Client: The target is a PglD N-terminal domain-containing protein from Eubacteriales, possibly a single domain of it: MRLGIYGTGGSGREVFDMIEMNPSLKKCWDEIIFIDDTKQEGTFMQCRMMPLVSLCHNIKKDDIKVVIAVGEPTVRKKLYDRVAENGLGLATIIHPLAQVSGSAKIGEGVVIQEHVTISSDAVLEDNVFINGKTIIGHDVHIGMHCQISSFSIVAGYTQVGEETYIGVSSSIRDHIVVGHNVIVSMGAVVMKDVRDNKVVMGNPAREIAENSGSVFK

The starting design is a 69-residue minibinder: MEPYDPYTEEEIERLARGEKVIRPALPPGLSPLERHRALRARYAALRRARERGAPPEVIREAYRAMYDR

This is the structural model for those sequences.
């Protein structure tokens, strides 16, 4: 089985390093291929690199699984949709130093980095990316395509909507709803529900903008 | 009802009123494309139910059931 890492930026390099530095992960994959639709076909990190179209032409669909390795949730969704529409399966990759409760439910295409805790009865939907040293509390639900950055805490029973970005070192209160397409700015302390399509910042966090995508552009 | 059929408008209204409407988990034998279409349809319907006032706990249980294998 081959692994396709979709993205050649920082997240792509992190997923590659995570696999290469951990024998239990490395042994799962016969080859790593990078996928990037914006670059000329060639070599990246001593692996083959090609656009998705070329990969589908040259690699049998049953011989490869893909993981999405970009940070922006709307781009994660776009690439997830392309992978699925081309009939490709998704890989879930969990660092051996992560602690994942046996009662947690983990979707496809999920990345869980080192020293992450996934507590009892938590649900991570498809295409969720969780950076290292983050804590996902009991009964937490993380929607599709979310990016949860390092050193974040999502406290128990909280729900996070699809395509939401949780910035580095954020703290999210228990029993709240963070909506769809939200940006929680780095270092924020979220004490109340956050409506869909908002950017929140500070301690306590407050709405500072609509999320129109400009924060990533 | 096939396990990947979308929620009906009646089911969305029931969810919005706080009723637990749980669809079966997606079967493990779905093709990647079938799985993608089913998840997208269910997520869109549950988002509409939330927008209409479905309680968070009702929505959370519905999402959990999607991944129960």
């Amino acid at each position: 089985m081959r692994l396709g890492i979709y993205g050649t930026g920082g997240s792509g390099r992190e997923v590659f390093d995570m696999i290469e530095m951990n024998p239990s992960l490395k042994k799962c994959w016969d080859e790593i291929i990078f996928i990037d639709d914006t670059k000329q076909e060639g070599t990246f990190m001593q692996c083959r690199m090609m656009p998705l179209v070329s990969l589908c032409h040259n690699i049998k669909k049953d011989d490869i699984k893909v993981v999405i390795a970009v940070g922006e949730p709307t781009v994660r969704k776009k690439l997830y949709d392309r992978v699925a529409e081309n009939g490709l399966g998704l890989a879930t990759i969990i660092h051996p130093l992560a602690q994942v409760s046996g009662s947690a439910k983990i979707g496809e295409g999920v990345v869980i980095q080192e020293h992450v805790t996934i507590s009892s009865d938590a649900v991570l939907e498809d295409n969720v990316f969780i950076n290292g040293k983050t804590i996902i509390g009991h009964d937490v639900h993380i929607g599709m395509h979310c990016q949860i950055s390092s050193f974040s805490i999502v406290a128990g029973y909280t729900q996070v909507g699809e395509e939401t970005y949780i910035g580095v070192s954020s703290s999210i209160r228990d029993h709240i709803v963070v909506g769809h397409n939200v940006i929680v700015s780095m270092g924020a302390v979220v004490m109340k529900d956050v409506r869909d399509n908002k950017v929140v910042m500070g301690n306590p966090a407050r709405e500072i903008a609509e999320n129109s995508g400009s924060v990533f552009k | 009802m096939e396990p990947y059929d979308p929620y009906t408008e009646e089911e969305i209204e029931r969810l919005a009123r706080g009723e637990k409407v749980i669809r079966p988990a997606l079967p493990p034998g779905l093709s990647p494309l079938e799985r993608h279409r089913a998840l997208r349809a269910r997520y869109a319907a549950l988002r509409r139910a939330r927008e209409r006032g479905a309680p968070p706990e009702v929505i959370r249980e519905a999402y959990r059931a999607m991944y129960d294998r």

How does it sit on the target?

Consultant: It has no reliable predicted placement, so none of its residues can be assigned a target partner. All the structures and binding effects we discuss are computed, and none is measured.

Client: The first trial makes R35P+R40A+Y63F, changing Arg35 and Arg40 in the binder's helix 2 and Tyr63 in helix 3. Is that favourable or unfavourable for binding?

Consultant: Unfavourable, by prediction, and the placement stays uncertain. Proline lacks the backbone hydrogen that helps hold a helix together and may disturb helix 2, but the mutations cannot be judged separately. The starting sequence remains the working design.

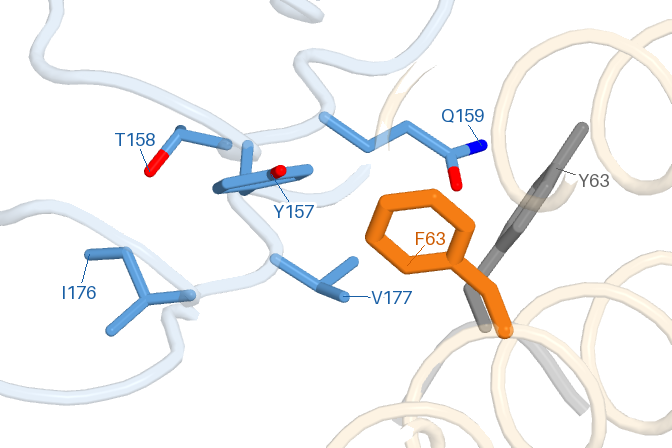
Y63F near target Tyr157, Gln159 and Val177, with the old binder overlaid on the new pose, the old side chain gray, the new one orange and target residues blue. Only one of the repeated predictions is pictured each time, with dashes for its possible hydrogen bonds; a bond that most other predictions lack is treated as absent in the text.

Client: Tyr43 in helix 2 has no assignable partner either. What does Y43M do to affinity?

Consultant: It leaves predicted affinity about where it is. With flexible methionine replacing the aromatic ring, the binder still finds no definite site, so there are no contacts to interpret. The mutation is not kept.

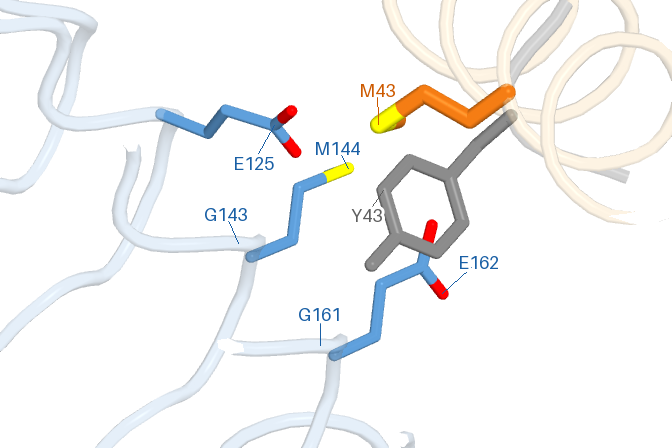
Y43M beside target Glu125, Met144 and Glu162.

Client: Tyr63, Arg64 and Met66 lie in helix 3, also without defined contacts. Good or bad for binding: Y63R+R64S+M66L?

Consultant: Good, with a large predicted gain, and this becomes the working design. The binder now has a definite pose, with helices 2 and 3 against the target. Its Arg63 forms salt bridges with target Glu125 and Glu162 and rests against the latter. Ser64 hydrogen-bonds to target Lys105, while Leu66 makes no consistent contact.

Charge matching is a plausible reason: a positive side chain arrives between glutamates, and another leaves the neighbourhood of a lysine. Since the mutations come together, this trial credits none individually.

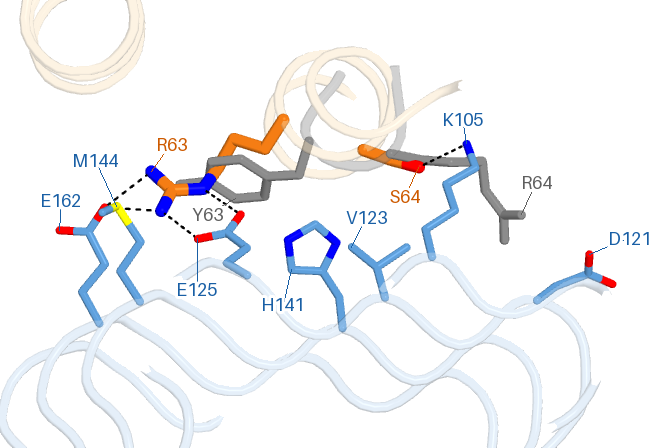
R64S and Y63R with target Lys105, Glu125, His141 and Glu162.

Client: In that pose, Tyr67 of helix 3 lies against target Lys105, Gly107 and Glu125 and hydrogen-bonds to the backbone of Asp126. Evaluate the effect of Y67R on affinity.

Consultant: Predicted affinity decreases sharply and the pose becomes uncertain, so Tyr67 stays. Arginine might seem suited to the nearby acids, but it gives up a flat ring that probably fits over the glycine, and it brings positive charge near Lys105.

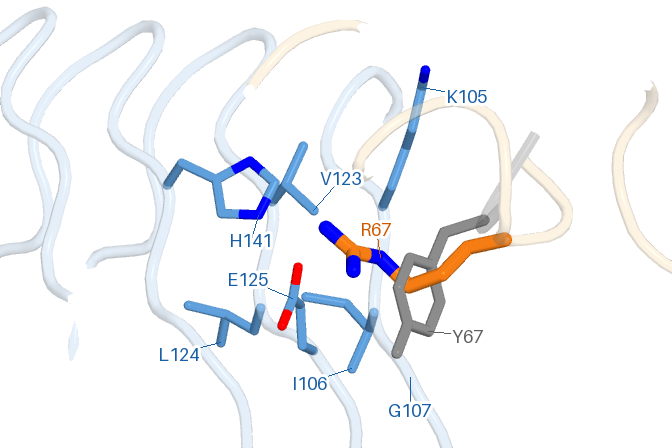
Y67R overlaid on the earlier pose, near target Lys105, Gly107 and Glu125.

Client: Binder Tyr43 now hydrogen-bonds to target Glu125 and touches both it and Met144. Is Y43M favourable or unfavourable in this setting?

Consultant: Favourable in the predictions, and it joins the working design. Met43 keeps the contact with Met144 and lets go of Glu125, while binder Tyr67 gains a further hydrogen bond to target Asp126.

Methionine may suit its nonpolar neighbour better and leave Glu125 freer for binder Arg63. The same mutation looks neutral in the starting design, which suggests that its value depends on an established interface.

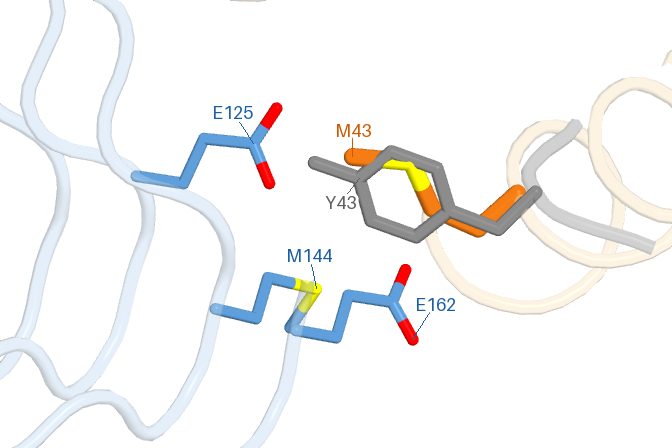
Y43M with target Glu125, Met144 and Glu162.

Client: Arg50 in helix 2 forms a salt bridge with target Asp196. What does R50E do to affinity?

Consultant: It greatly reduces modelled affinity, and the binder no longer settles in one place. Reversing the charge would put an acid opposite an acid, probably turning attraction into repulsion. Arg50 stays.

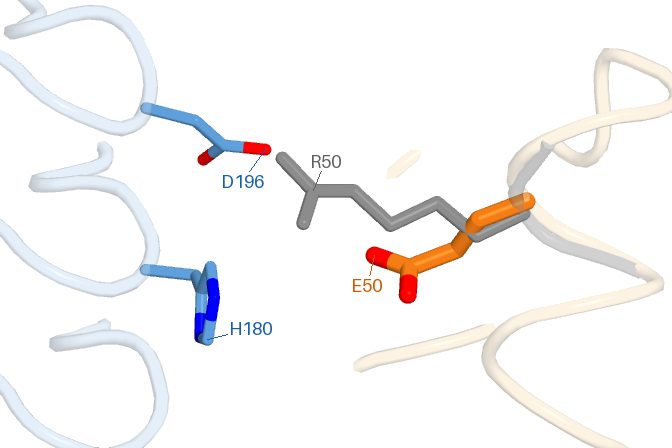
R50E superimposed on the earlier pose, near target His180 and Asp196.

Client: Arg40, on the same helix, makes a salt bridge with target Glu85. Good or bad for binding: R40L?

Consultant: Bad, with a large predicted loss and no dependable pose. Leucine is comfortable in a helix but cannot pair with a carboxylate, so here simply removing the charge seems costly, even without reversing it. The working design keeps Arg40.

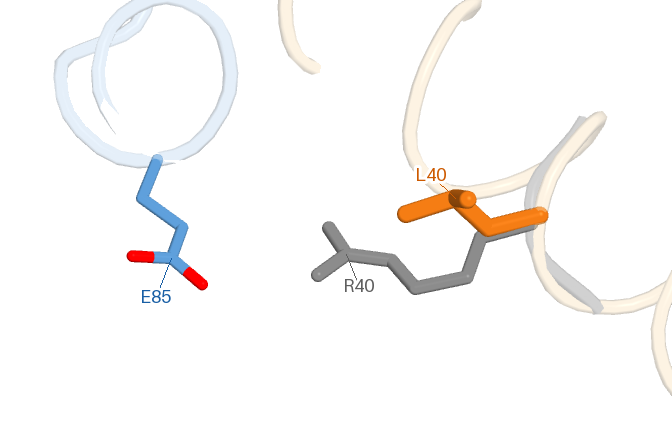
R40L placed on the earlier pose, beside target Glu85.

Client: In helix 3, Glu57 only grazes target Gln159, Arg63 bridges Glu125 and Glu162, and Tyr67 covers the Lys105 patch while bonding to Asp126. Evaluate E57T+R63W+Y67S.

Consultant: Computed affinity decreases steeply, the placement is unresolved, and the set is dropped. Tryptophan cannot form the salt bridges, and serine is too small to replace the ring's packing. Those look likelier causes than losing the marginal Glu57 contact, though the trial does not separate them.

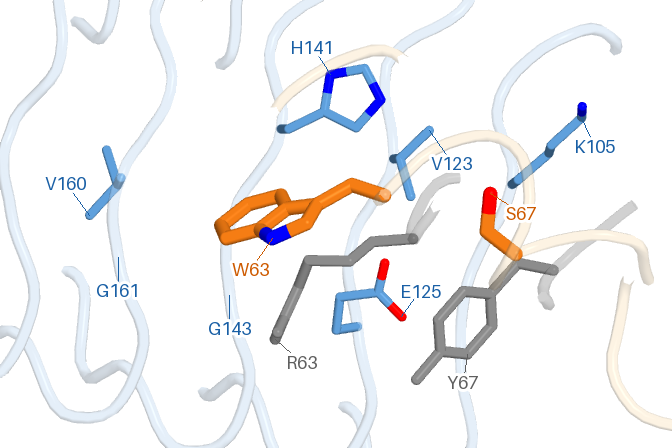
R63W and Y67S among target Lys105, Val123, Glu125 and His141.

Client: With Met43 in place, binder Tyr67 still touches target Lys105, Gly107 and Glu125, and bonds to both the backbone and side chain of Asp126. Is Y67R favourable or unfavourable now?

Consultant: Strongly unfavourable again in the prediction, with no clear pose, so Tyr67 is retained. Arginine can donate hydrogen bonds, but apparently cannot reproduce the fit of a rigid ring tipped with a hydroxyl.

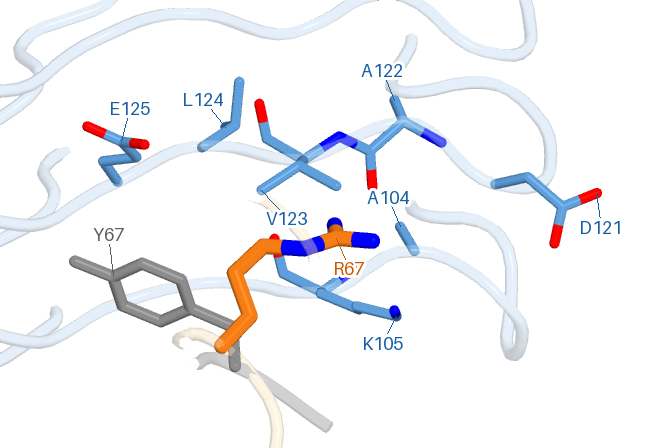
Y67R overlaid on the earlier pose, near target Lys105, Asp121 and Glu125.

Client: Arg35 in helix 2 leans on target Glu108 and forms salt bridges with it and Asp126. What does R35Y do to affinity?

Consultant: It leaves expected affinity essentially alone. Tyr35 lies against Glu108 and Asp126 and hydrogen-bonds to the latter, which may make up for the lost salt bridges. With no clear gain, the working design keeps Arg35.

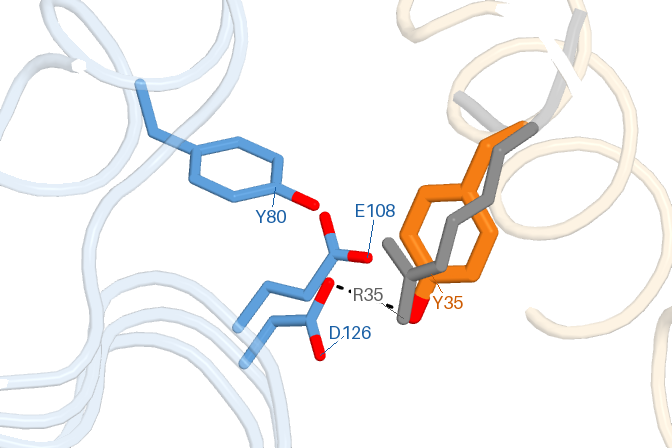
R35Y with target Tyr80, Glu108 and Asp126.

Client: Binder Arg35 pairs with those acids, Ser64 hydrogen-bonds to target Lys105, and Tyr67 reaches from that lysine to Asp126. Good or bad: R35E+S64I+Y67H?

Consultant: Bad; predicted binding is far weaker, the pose is indeterminate, and none is kept. Glu35 would face negative charges, Ile64 has no hydroxyl to offer, and His67 has a shorter reach than tyrosine. Any or all of these could contribute.

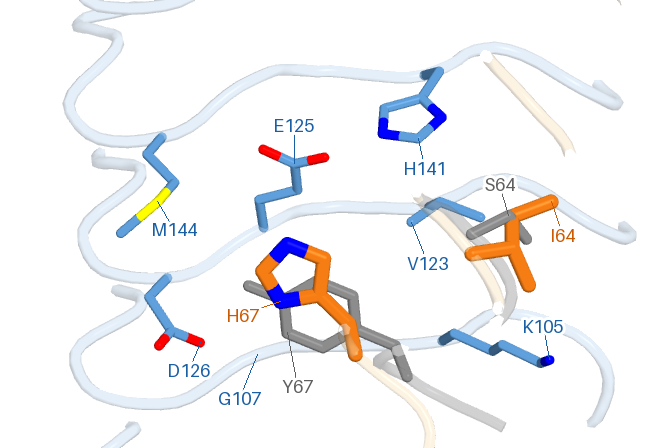
Y67H and S64I near target Lys105, Gly107, Glu125 and Asp126.

Client: Leu33, early in helix 2, rests against target Glu85. Evaluate the effect of L33E on affinity.

Consultant: Affinity is predicted to fall a long way, and the binder loses its defined position. Leucine can lie along the carbon portion of a glutamate with no charge penalty, whereas another glutamate would probably be repelled. Leu33 stays.

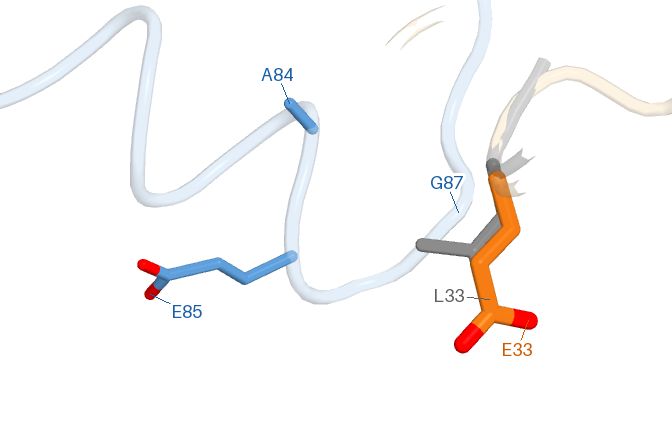
L33E set on the earlier pose, beside target Ala84, Glu85 and Gly87.

Client: Binder Arg63 has its salt bridges to target Glu125 and Glu162. Is R63M alone favourable or unfavourable?

Consultant: Unfavourable for predicted binding, although the pose remains well defined. Met63 touches target His141 instead, and binder Pro56 gains a backbone hydrogen bond to target Gln159. These apparently fail to repay the lost salt bridges, suggesting that charge matters here as well as length. Arg63 is retained.

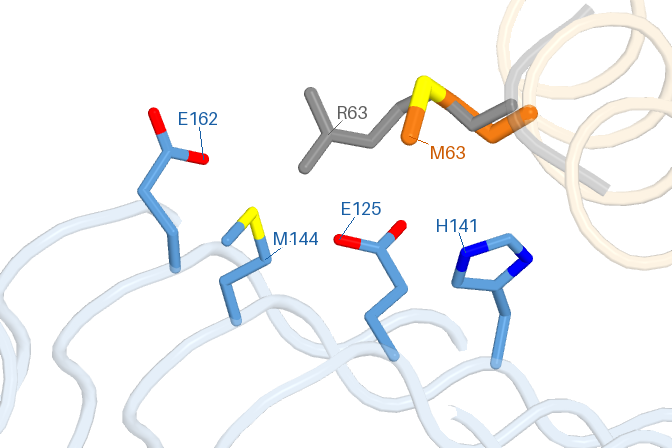
R63M among target Glu125, His141, Met144 and Glu162.

Client: Binder Arg35 pairs with target Glu108 and Asp126, His36 sits against Ala84, and Glu57 just brushes Gln159. What does R35Q+H36L+E57D do to affinity?

Consultant: It reduces computed affinity severely and leaves no trustworthy placement, so the working design is unchanged. Uncharged tyrosine is tolerated at position 35, so lost charge alone may not explain this. Glutamine may pack less well there, or leucine may fit poorly at 36; the effects cannot be untangled.

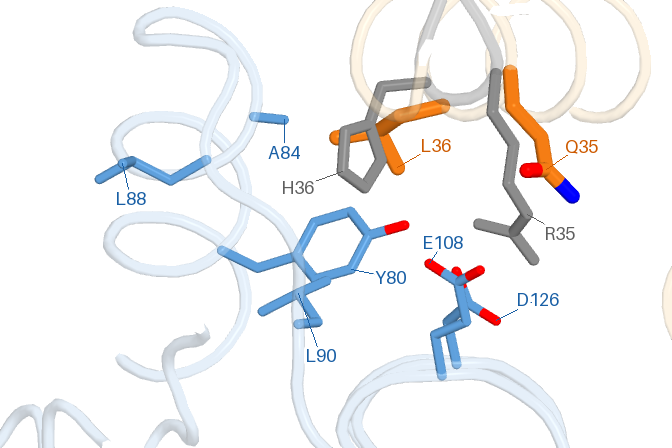
H36L and R35Q overlaid on the earlier pose, near target Tyr80, Ala84, Glu108 and Asp126.

Client: Binder Leu33 touches target Glu85, Pro56 in helix 3 meets Val177, and Arg63 bridges Glu125 and Glu162. Good or bad: L33M+P56K+R63Y?

Consultant: Bad, by a wide predicted margin, with no settled pose, and the set is discarded. Tyr63 cannot keep the salt bridges, and Lys56 puts a long charged chain where a compact ring meets a nonpolar valine. Both are plausible causes, and the milder L33M cannot be cleared either.

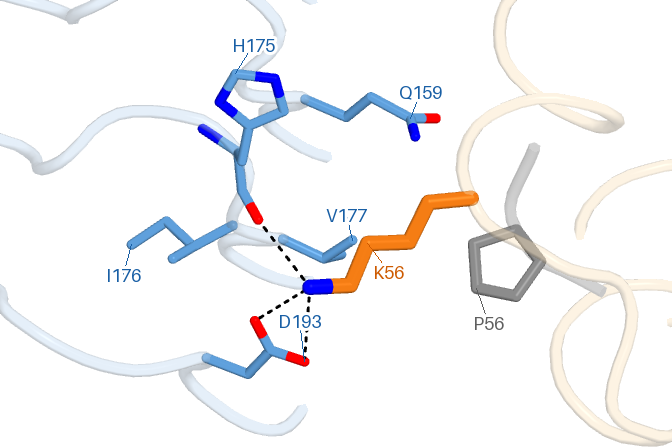
P56K near target Gln159, Val177 and Asp193.

Client: Arg60 in helix 3 hydrogen-bonds to the backbone of target Asp139 and lies along Asp139, His141 and Gln159. Binder Pro56 and Ser64 meet Val177 and Lys105 respectively. Evaluate P56T+R60Y+S64D.

Consultant: Modelled affinity decreases greatly and the binder's location becomes unclear, so these are not carried forward. Tyrosine may be unable to follow arginine's path to that backbone, and threonine changes the contact with Val177. Asp64 could in principle pair with Lys105, but target Glu125 is also nearby. No single cause is established.

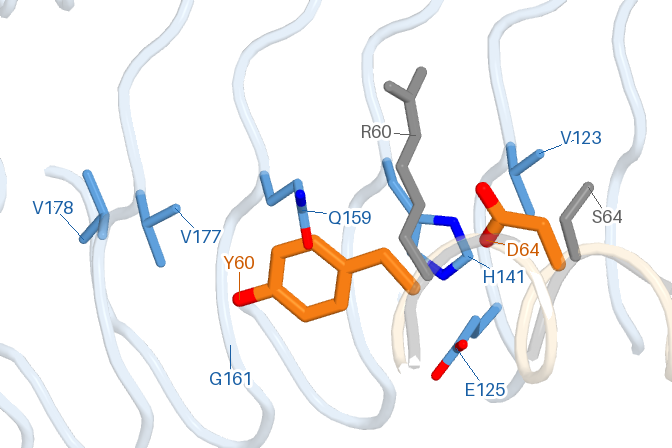
R60Y and S64D superimposed on the earlier pose, near target Glu125, His141 and Gln159.

Client: His36 in helix 2 rests on target Ala84. Is H36I favourable or unfavourable?

Consultant: Strongly unfavourable, as predicted binding drops and no reliable pose remains. His36 stays. Its contact with alanine does not explain so large a loss; perhaps a flat, polar ring fits where a branched nonpolar side chain does not.

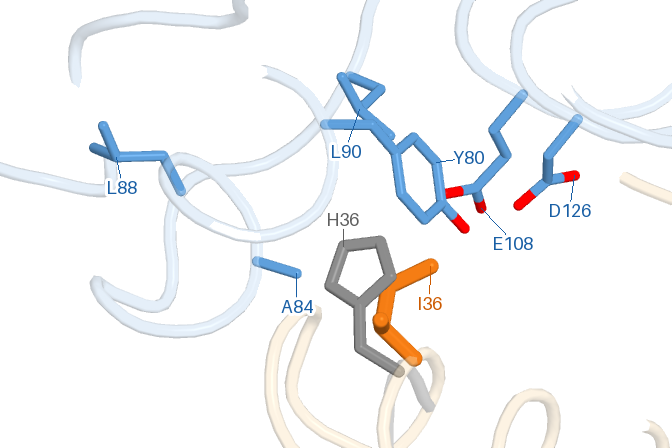
H36I placed on the earlier pose, near target Tyr80, Ala84 and Leu88.

Client: Which design is best overall?

Consultant: The one carrying Y43M+Y63R+R64S+M66L. It is predicted to bind far better than the start, with a confidently modelled interface: MEPYDPYTEEEIERLARGEKVIRPALPPGLSPLERHRALRARMAALRRARERGAPPEVIREARSALYDR

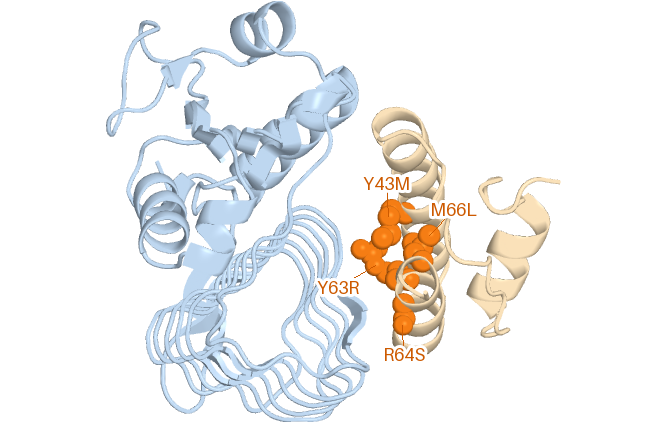
The whole final complex, with the target pale blue, the binder pale orange and side chains that differ from the start as orange spheres.

Client: What does this target want from a binder?

Consultant: The predictions favour a pair of helices presenting positive charge to an acidic surface made mostly of loops. On helix 2, they favour Arg40 facing target Glu85 and Arg50 facing Asp196, with arginine or tyrosine at 35 beside Glu108 and Asp126. For packing, they favour binder Leu33 on Glu85, His36 on Ala84 and Met43 on Met144.

On helix 3, they favour Arg63 between target Glu125 and Glu162, and Tyr67 with its ring against Lys105 and Gly107 and its hydrogen bonds to Asp126. Binder Pro56 on Val177, Arg60 along Asp139 and a small polar Ser64 at Lys105 also fit, though they change only in combinations. Other modelled contacts go untested: binder Pro32 with target Leu88 and Gly89, Arg47 with Glu162, Asp68 with Lys105, and Arg69 with the backbone of Ala104.

The predictions argue against placing acids opposite the target's acids, as at binder positions 33 and 50, trading the arginines at 40 or 63 for nonpolar side chains, and giving up the rings at 36 and 67.